The starting design was a nanobody modelled against A-type ATP synthase subunit C (atpC) from Archaeoglobus fulgidus. It sat on a mostly helical surface, with CDR3 supplying much of the contact and CDR1, CDR2 and the framework the rest. All structures and outcomes here were computed, and none was confirmed by experiment.

Target sequence: MITMIYKGNRAAWAYIVARTKVMKSRLLKPEDFRKLLNMEFDEIVRYIGETEYKKEIDELGYKFTGPRLLDHALYANLARTYRKLIEVSFGASKFLIMKYLEKWDVWNIINIIRGKMANVQPEVVDDILVPAGERDMDFWKTLLVKDIEEIVKSFEGTPYYEPLSKIGSEDMSKIEDGLYKVYYRELLKLNPSDFAMKLFLDFIKMEIDIRNVKTLLRLKAEDATPDEIMECTIPGGYELTEEELRKLAAMPIDEMIKALEGYWFWNDVQIEGKEVAAVEIEFDKVWIKTISKRASNYPLSILPVLQYIVLKKVEVDNLRVLGWGKYYGLPSEEIERQMVIL

Starting nanobody: QVQLQESGGGLVQAGGSLRLSCTTSGGTLKTYVFSWFRQAPGEEREFVGVINPSGGRTYYADSVKGRFTISRDNAKNTFYLQMNSLKTEDTAVYYCAAKFVYRWVTRPVDYGYWGQGTQVTVSS

Here is the predicted structure of the unmutated complex.
């Protein structure tokens, strides 16, 4: 089925890319964020209510106010957008979209567990659940009322059970890293049997590189040992292989930064005088520039679709930082410092 | 396992001062953002203030600006809240929380580490 559809169906790629271009045209532009940075929280919600988020703001505004309305609307819109993308796709494109979006199961697991640990009411965690992966919303709502032991049991027989079984005996950050390791490991088992799969897997490996360079820099700043660093990195990078990561982890930080200049992601990166968080944002900008260039080079492929999926998530993240920053009364300059705007 | 523990809460008269501490154990969180939150009975947990990893940038809720000061001592794995000119409306359980440094302006559910809380009661 998938092979037959892929081999004979350039029209399927043209269709999903065309649908994706329409969706991408509705993303907020840098000028929208410049306007939003000058608004107060209530003005931001009203502005968003005149955008792609109108449906969610209108529907949820009768139940929620303040930052809960914002969070629920942003994540409900994200989920609806991703489910629409799956709905209008078919064959190979649908398969790859669904595999990539399975990361949202990991998102939901992490946030449910974090909510339990912080004694956050289940209704507040519900605001940020994204039912775009393998499991539906009914499944996630069931987990909201379970204790952690019952949640872990719900994943018995899945690859996610192993990291979850370590809750209580390891730091939560290691549990979260373990969940993402499972997600990427399962993706990397896919066979590069054709060009579409190769483009997808190369995208995944480059995403792993971006994640790993951020982990490396953060943990070096924490004075972590090379063994501790290697425990937190994800195998299967594009250029940052396990061997390369081990060499870098063993270097003094100044030598390591100079060695990093030789990798694909060292393009327009500005790290002088910046804190770790600011450096991580620079790598997120590099990632967005890279996926955008690759999508332009392969316009009738999975890459424009993956680009959109990433850009939509970045927009939601930017709107969350903006809305909560304004609600907390942070200066606009500090809020802008934490946004990814190209 | 990394854990956070608050201390220093208690009863104080309006206009008085109190200093809260939050100590990490089982590891360091020196690249983490630390925040103080507070929760009065029957209310949602409220942001009080935040400090970046280096300690060079701090931000406060409008209700406490000028009265509260956050600081950190990474060598001691300790995070502080100095509360001055206390008011009865400052009565709450105070929580410290830590989040890894990426996009540190977030709400309580986004924080991965929490203390158990310490009671502050301000009498008139």

Numbering is sequential along each chain and follows no antibody scheme. Each variant was built on and compared with the incumbent, the best design so far. Swapped residues are the binder's, and their contact partners are the target's.

The first variant combined Gly27→Gln in CDR1 with Arg57→Lys in CDR2. Gly27 had no stable contact, while Arg57 formed a salt bridge with target Glu334. The modelled interface deteriorated, and the starting design stayed. Gln27 only grazed the target, and Lys57 lost the bridge while remaining beside positively charged Arg337, a plausible cost.

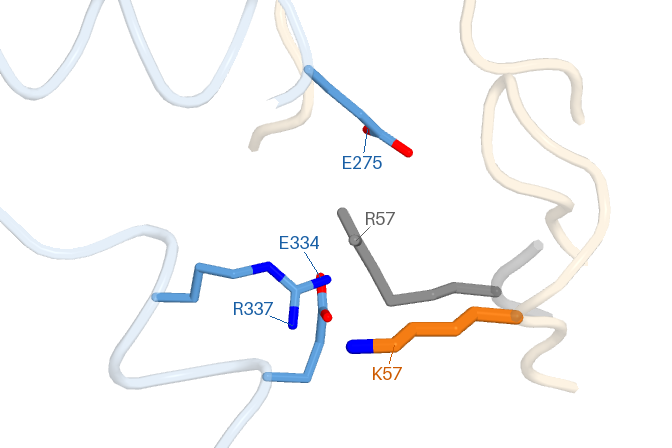
Arg57→Lys near target Glu275, Glu334 and Arg337, with the old side chain gray, the new one orange and target residues blue. The close-ups each come from a single predicted structure, whose polar contacts are dashed; the text counts only contacts that most of the models share.

Lys30→His in CDR1 came with Val109→Thr in CDR3. Lys30 had contacted Glu222 and paired with Asp223, and Val109 had rested on Ile128. The prediction was essentially unchanged, and neither swap was kept. His30 hydrogen-bonded to the Ala221 backbone and Thr109 met Arg114, perhaps offsetting the lost contacts.

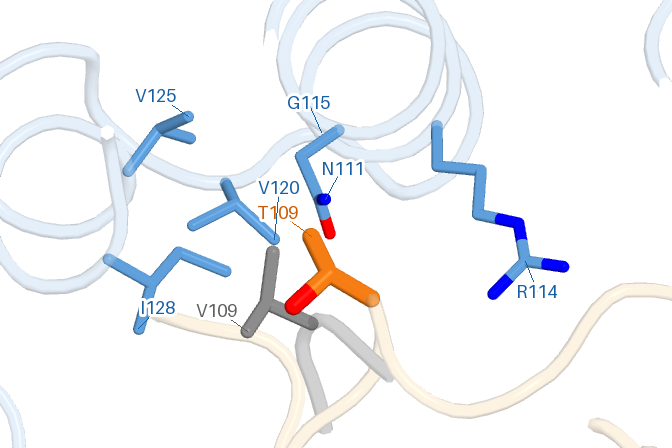
Val109→Thr with target Arg114, Val120, Val125 and Ile128.

Gly27→Lys, at the contact-free glycine, accompanied Val105→Leu in CDR3, where valine had touched Leu330 and bonded through its backbone to Gln338. This variant came out about level and was set aside. Lys27 paired with Glu228 and Leu105 lay against Val321, Trp324 and Tyr328, but CDR1 lost backbone bonds to target Glu222, possibly cancelling any gain.

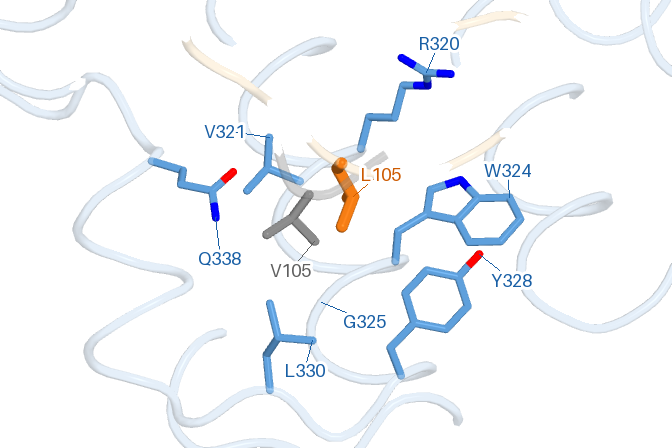
Val105→Leu among target Val321, Trp324, Tyr328 and Leu330.

Gly27→Arg was next combined with Asp110→Glu in CDR3. The aspartate had a salt bridge to Arg320 and a backbone hydrogen bond to Arg114. The calculation favored this pair, which became the incumbent. Glu110 kept the bridge, Arg27 brushed Leu219 and Glu222, and binder Val109 moved from target Ile128 to Val120. These modest changes did not clearly explain the gain.

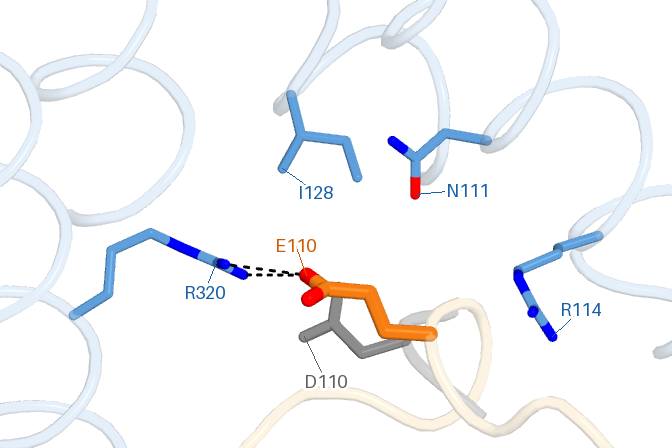
Asp110→Glu with target Asn111, Arg114, Ile128 and Arg320.

Arg27→Gly reverted that lightly engaged residue, while Arg103→Glu replaced a CDR3 arginine that had paired with Asp317, hydrogen-bonded to Asn318 and touched Val321. The variant fell far behind in the prediction and was dropped. No reliable pose emerged. Since earlier designs had docked with Gly27, placing an acid near target Asp317 was the likelier cause.

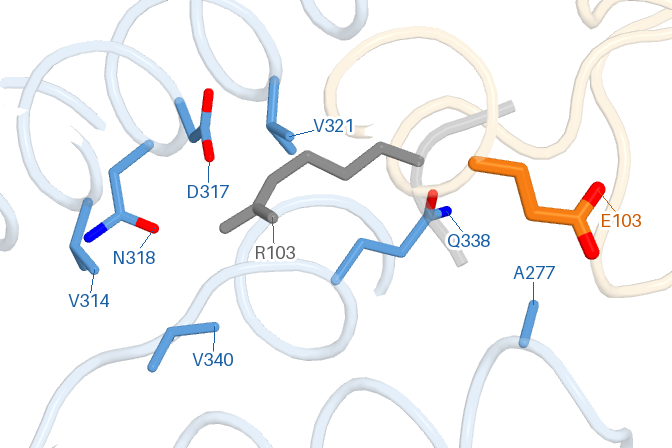
Arg103→Glu with target Asp317, Asn318 and Val321.

Gly112→Asp was tried alone, at a CDR3 position that had only skimmed Arg114 and Met172. The modelled interface improved greatly, and the swap was carried forward. Asp112 formed a salt bridge with target Arg114, which probably drove the gain by giving that charge a partner where glycine offered no side chain.

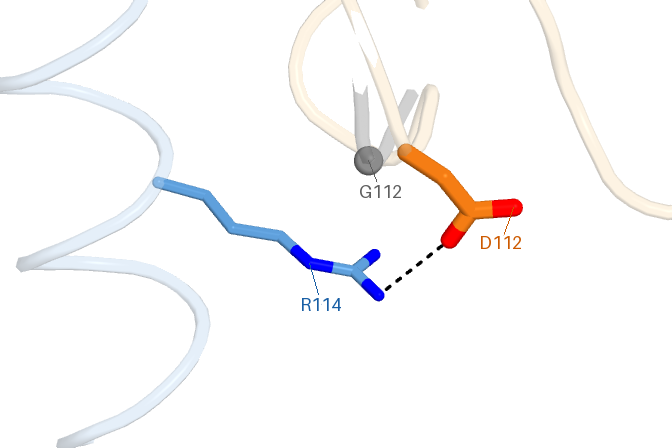
Gly112→Asp beside target Arg114.

Thr31→Tyr in CDR1 was paired with Tyr102→His in CDR3. Thr31 had touched Ala221 and hydrogen-bonded to Glu222; Tyr102 had lain against Ala277, Glu280 and Ile281 and bonded to Asp284. The calculation strongly disfavored the pair, leaving the incumbent in place. Tyr31 touched Ala221 and Val276, and His102 turned toward Arg337 and Gln338. Losing the hydrogen bonds to Glu222 and Asp284 may have mattered, though neither swap was isolated.

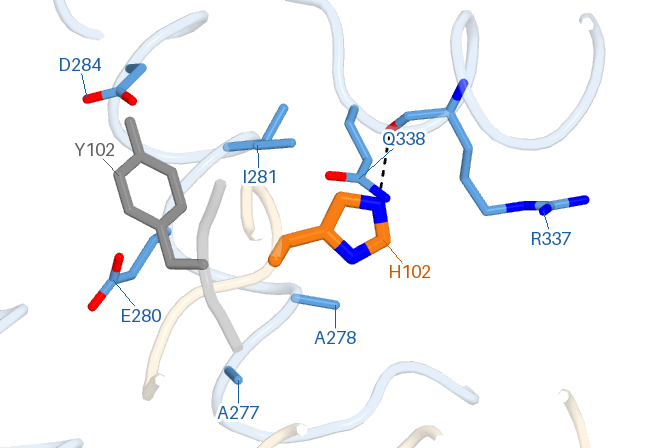
Tyr102→His with target Ala277, Ile281, Asp284 and Arg337.

Within CDR3, Phe100→Glu and Val105→Phe came together. Phe100 had leaned on Arg218, Val276 and Glu280, and Val105 on Val321, Trp324, Leu330 and Gln338. This variant came out behind in the prediction and was not retained. Phe105 made broad nonpolar contact, while Glu100 paired with Arg218 but sat near Glu280. Repulsion between the acids, or the added bulk at 105, could have been responsible.

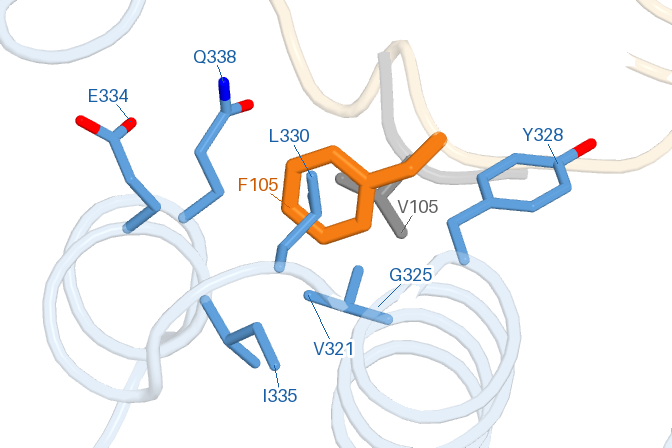
Val105→Phe among target Val321, Tyr328, Leu330 and Ile335.

Another CDR3 variant carried Phe100→Tyr, Trp104→Ser and Arg107→Tyr. Phe100 had sat as before; Trp104 had engaged Leu330, Glu334 and Gln338; and Arg107 had bridged to Asp71 and Asp127 while lying near Arg320. The modelled interface deteriorated sharply, and the swaps were discarded. Tyr100 hydrogen-bonded to Glu280 and Tyr107 to Asp71, but Ser104 scarcely reached the target. Removal of the large indole ring was a likely cause.

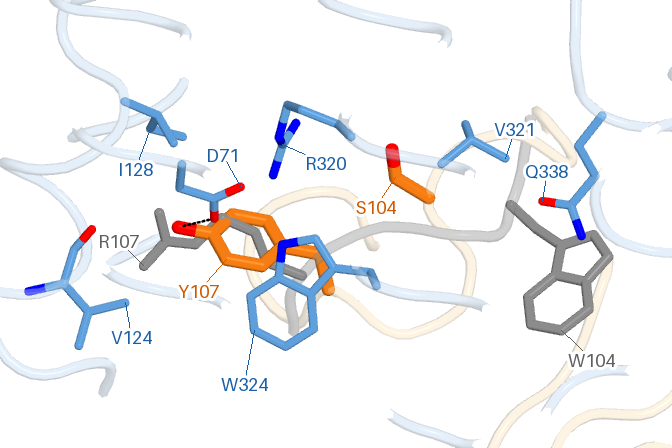
Arg107→Tyr and Trp104→Ser with target Asp71, Arg320, Trp324 and Gln338.

Phe100→Tyr was then combined with Val105→Leu and Arg107→Ser, altering the ring beside Glu280, the valine against Val321 and Leu330, and the arginine paired with Asp71 and Asp127. The variant came out slightly ahead in the prediction and became the incumbent. Tyr100 bonded to Glu280, Leu105 extended its contacts to Gly325, Tyr328 and Ile335, and Ser107 rested on Trp324. Fuller packing and less repulsion from Arg320 may together have just outweighed the lost salt bridges.

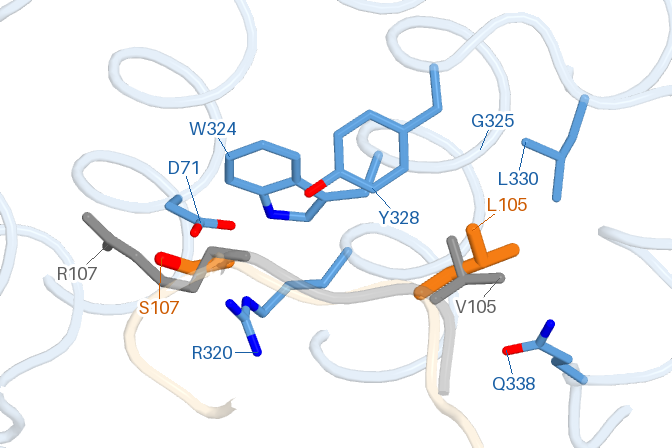
Val105→Leu and Arg107→Ser with target Asp71, Arg320, Trp324 and Tyr328.

Arg57→Tyr and Val101→Leu followed. Arg57 had bridged to Glu275 and Glu334, and Val101 in CDR3 had touched Ala277. The pair was heavily disfavored by the calculation and dropped. The pose shifted, with Tyr57 meeting Leu330 and the Tyr328 backbone and Leu101 only grazing Glu280. As with lysine at 57, loss of charge pairing was a plausible cause, although Leu101 may have contributed.

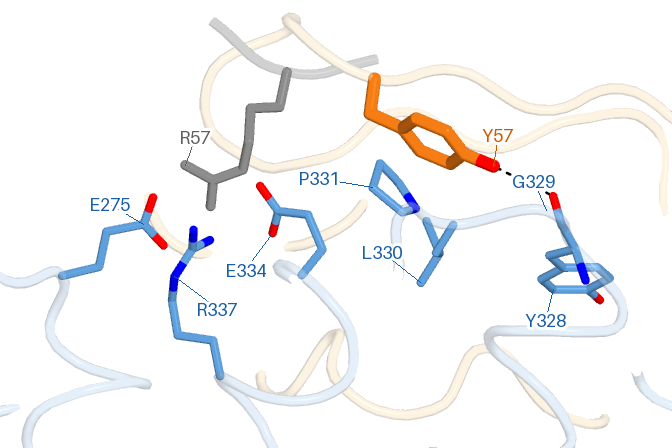
Arg57→Tyr with target Glu275, Tyr328, Leu330 and Glu334.

Tyr100→Phe removed the hydroxyl bonded to Glu280, and Ser107→Glu replaced the serine on Trp324. The prediction placed this variant far behind, so the incumbent stood. Phe100 still lay against Arg218 and Glu280, while Glu107 approached Asp71. Repulsion from that target acid probably compounded the missing hydrogen bond.

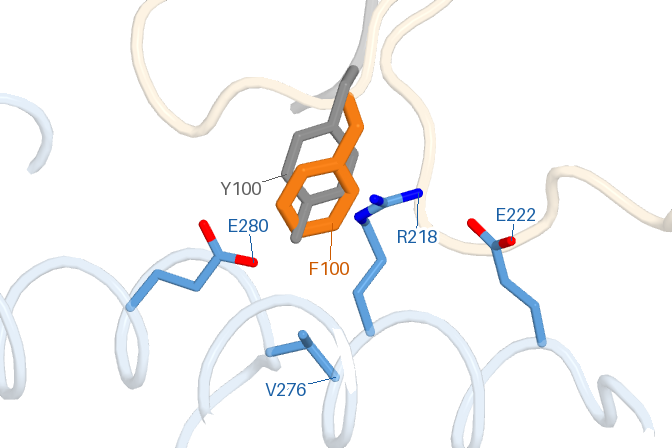
Tyr100→Phe with target Arg218, Val276 and Glu280.

Leu29→Glu changed a CDR1 residue in marginal contact with Glu222. The modelled interface was about as good as before, and the swap was not adopted. Glu29 had no stable partner, suggesting that this position contributed little directly.

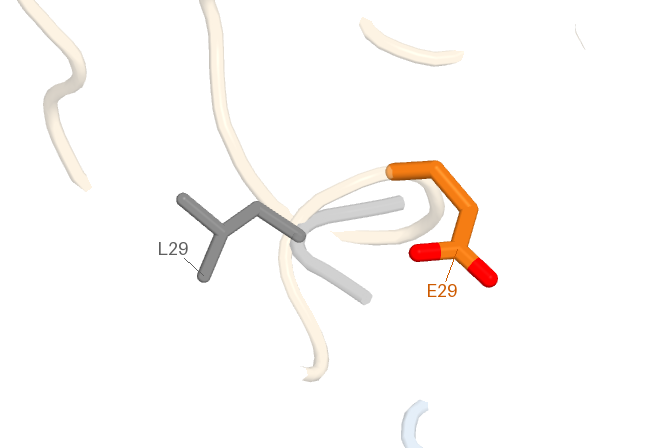
Leu29→Glu, with the old binder laid onto the new pose and no target residue near enough to draw.

Tyr100→Phe was also tried with Leu105→Lys. Tyr100 had bonded to Glu280, and Leu105 had nestled among Val321, Trp324, Tyr328, Leu330 and Ile335. The modelled interface deteriorated greatly, and neither swap was kept. Phe100 again lacked the hydrogen bond, and Lys105 left the hydrophobic patch to pair with Asp317, close to Lys313. That salt bridge apparently could not replace the lost contacts.

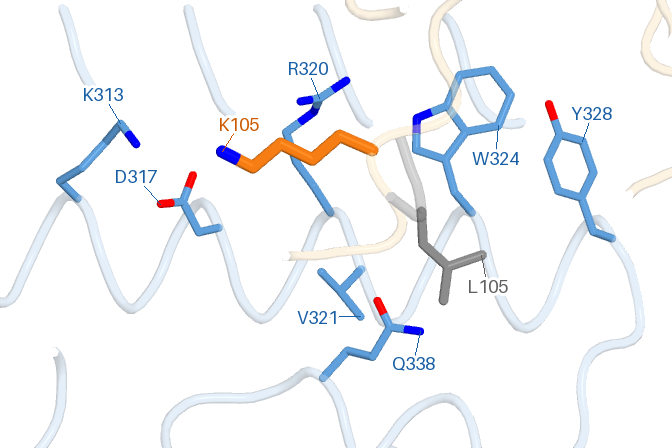
Leu105→Lys with target Lys313, Asp317, Val321 and Trp324.

The best design overall carried Gly27→Arg, Phe100→Tyr, Val105→Leu, Arg107→Ser, Asp110→Glu and Gly112→Asp. It came out far ahead of the start in the prediction, with a confidently modelled interface.

Its sequence was: QVQLQESGGGLVQAGGSLRLSCTTSGRTLKTYVFSWFRQAPGEEREFVGVINPSGGRTYYADSVKGRFTISRDNAKNTFYLQMNSLKTEDTAVYYCAAKYVYRWLTSPVEYDYWGQGTQVTVSS

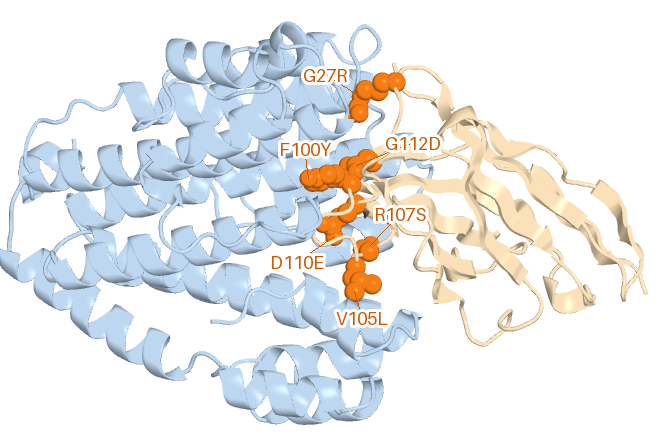
The whole final complex, with the target pale blue, the binder pale orange and side chains differing from the start as orange spheres.

Against this target, the predictions favored a CDR3 combining hydrophobic packing with matched charges. The clearest evidence supported aspartate at binder position 112, facing target Arg114. Less directly, the combined swaps supported leucine at 105 in the patch around Trp324 and Leu330, tryptophan at 104, and tyrosines at 100 and 102 bonding to Glu280 and Asp284. Favored designs also held glutamate at 110 opposite Arg320, arginine at 103 near Asp317, arginine at 57 by Glu275 and Glu334, and threonine at 31 against Glu222, while a small serine sufficed at 107. The calculation disfavored variants that placed acids at 100, 103 or 107 near the target's own acids, put a charge at 105, or stripped the ring from 104.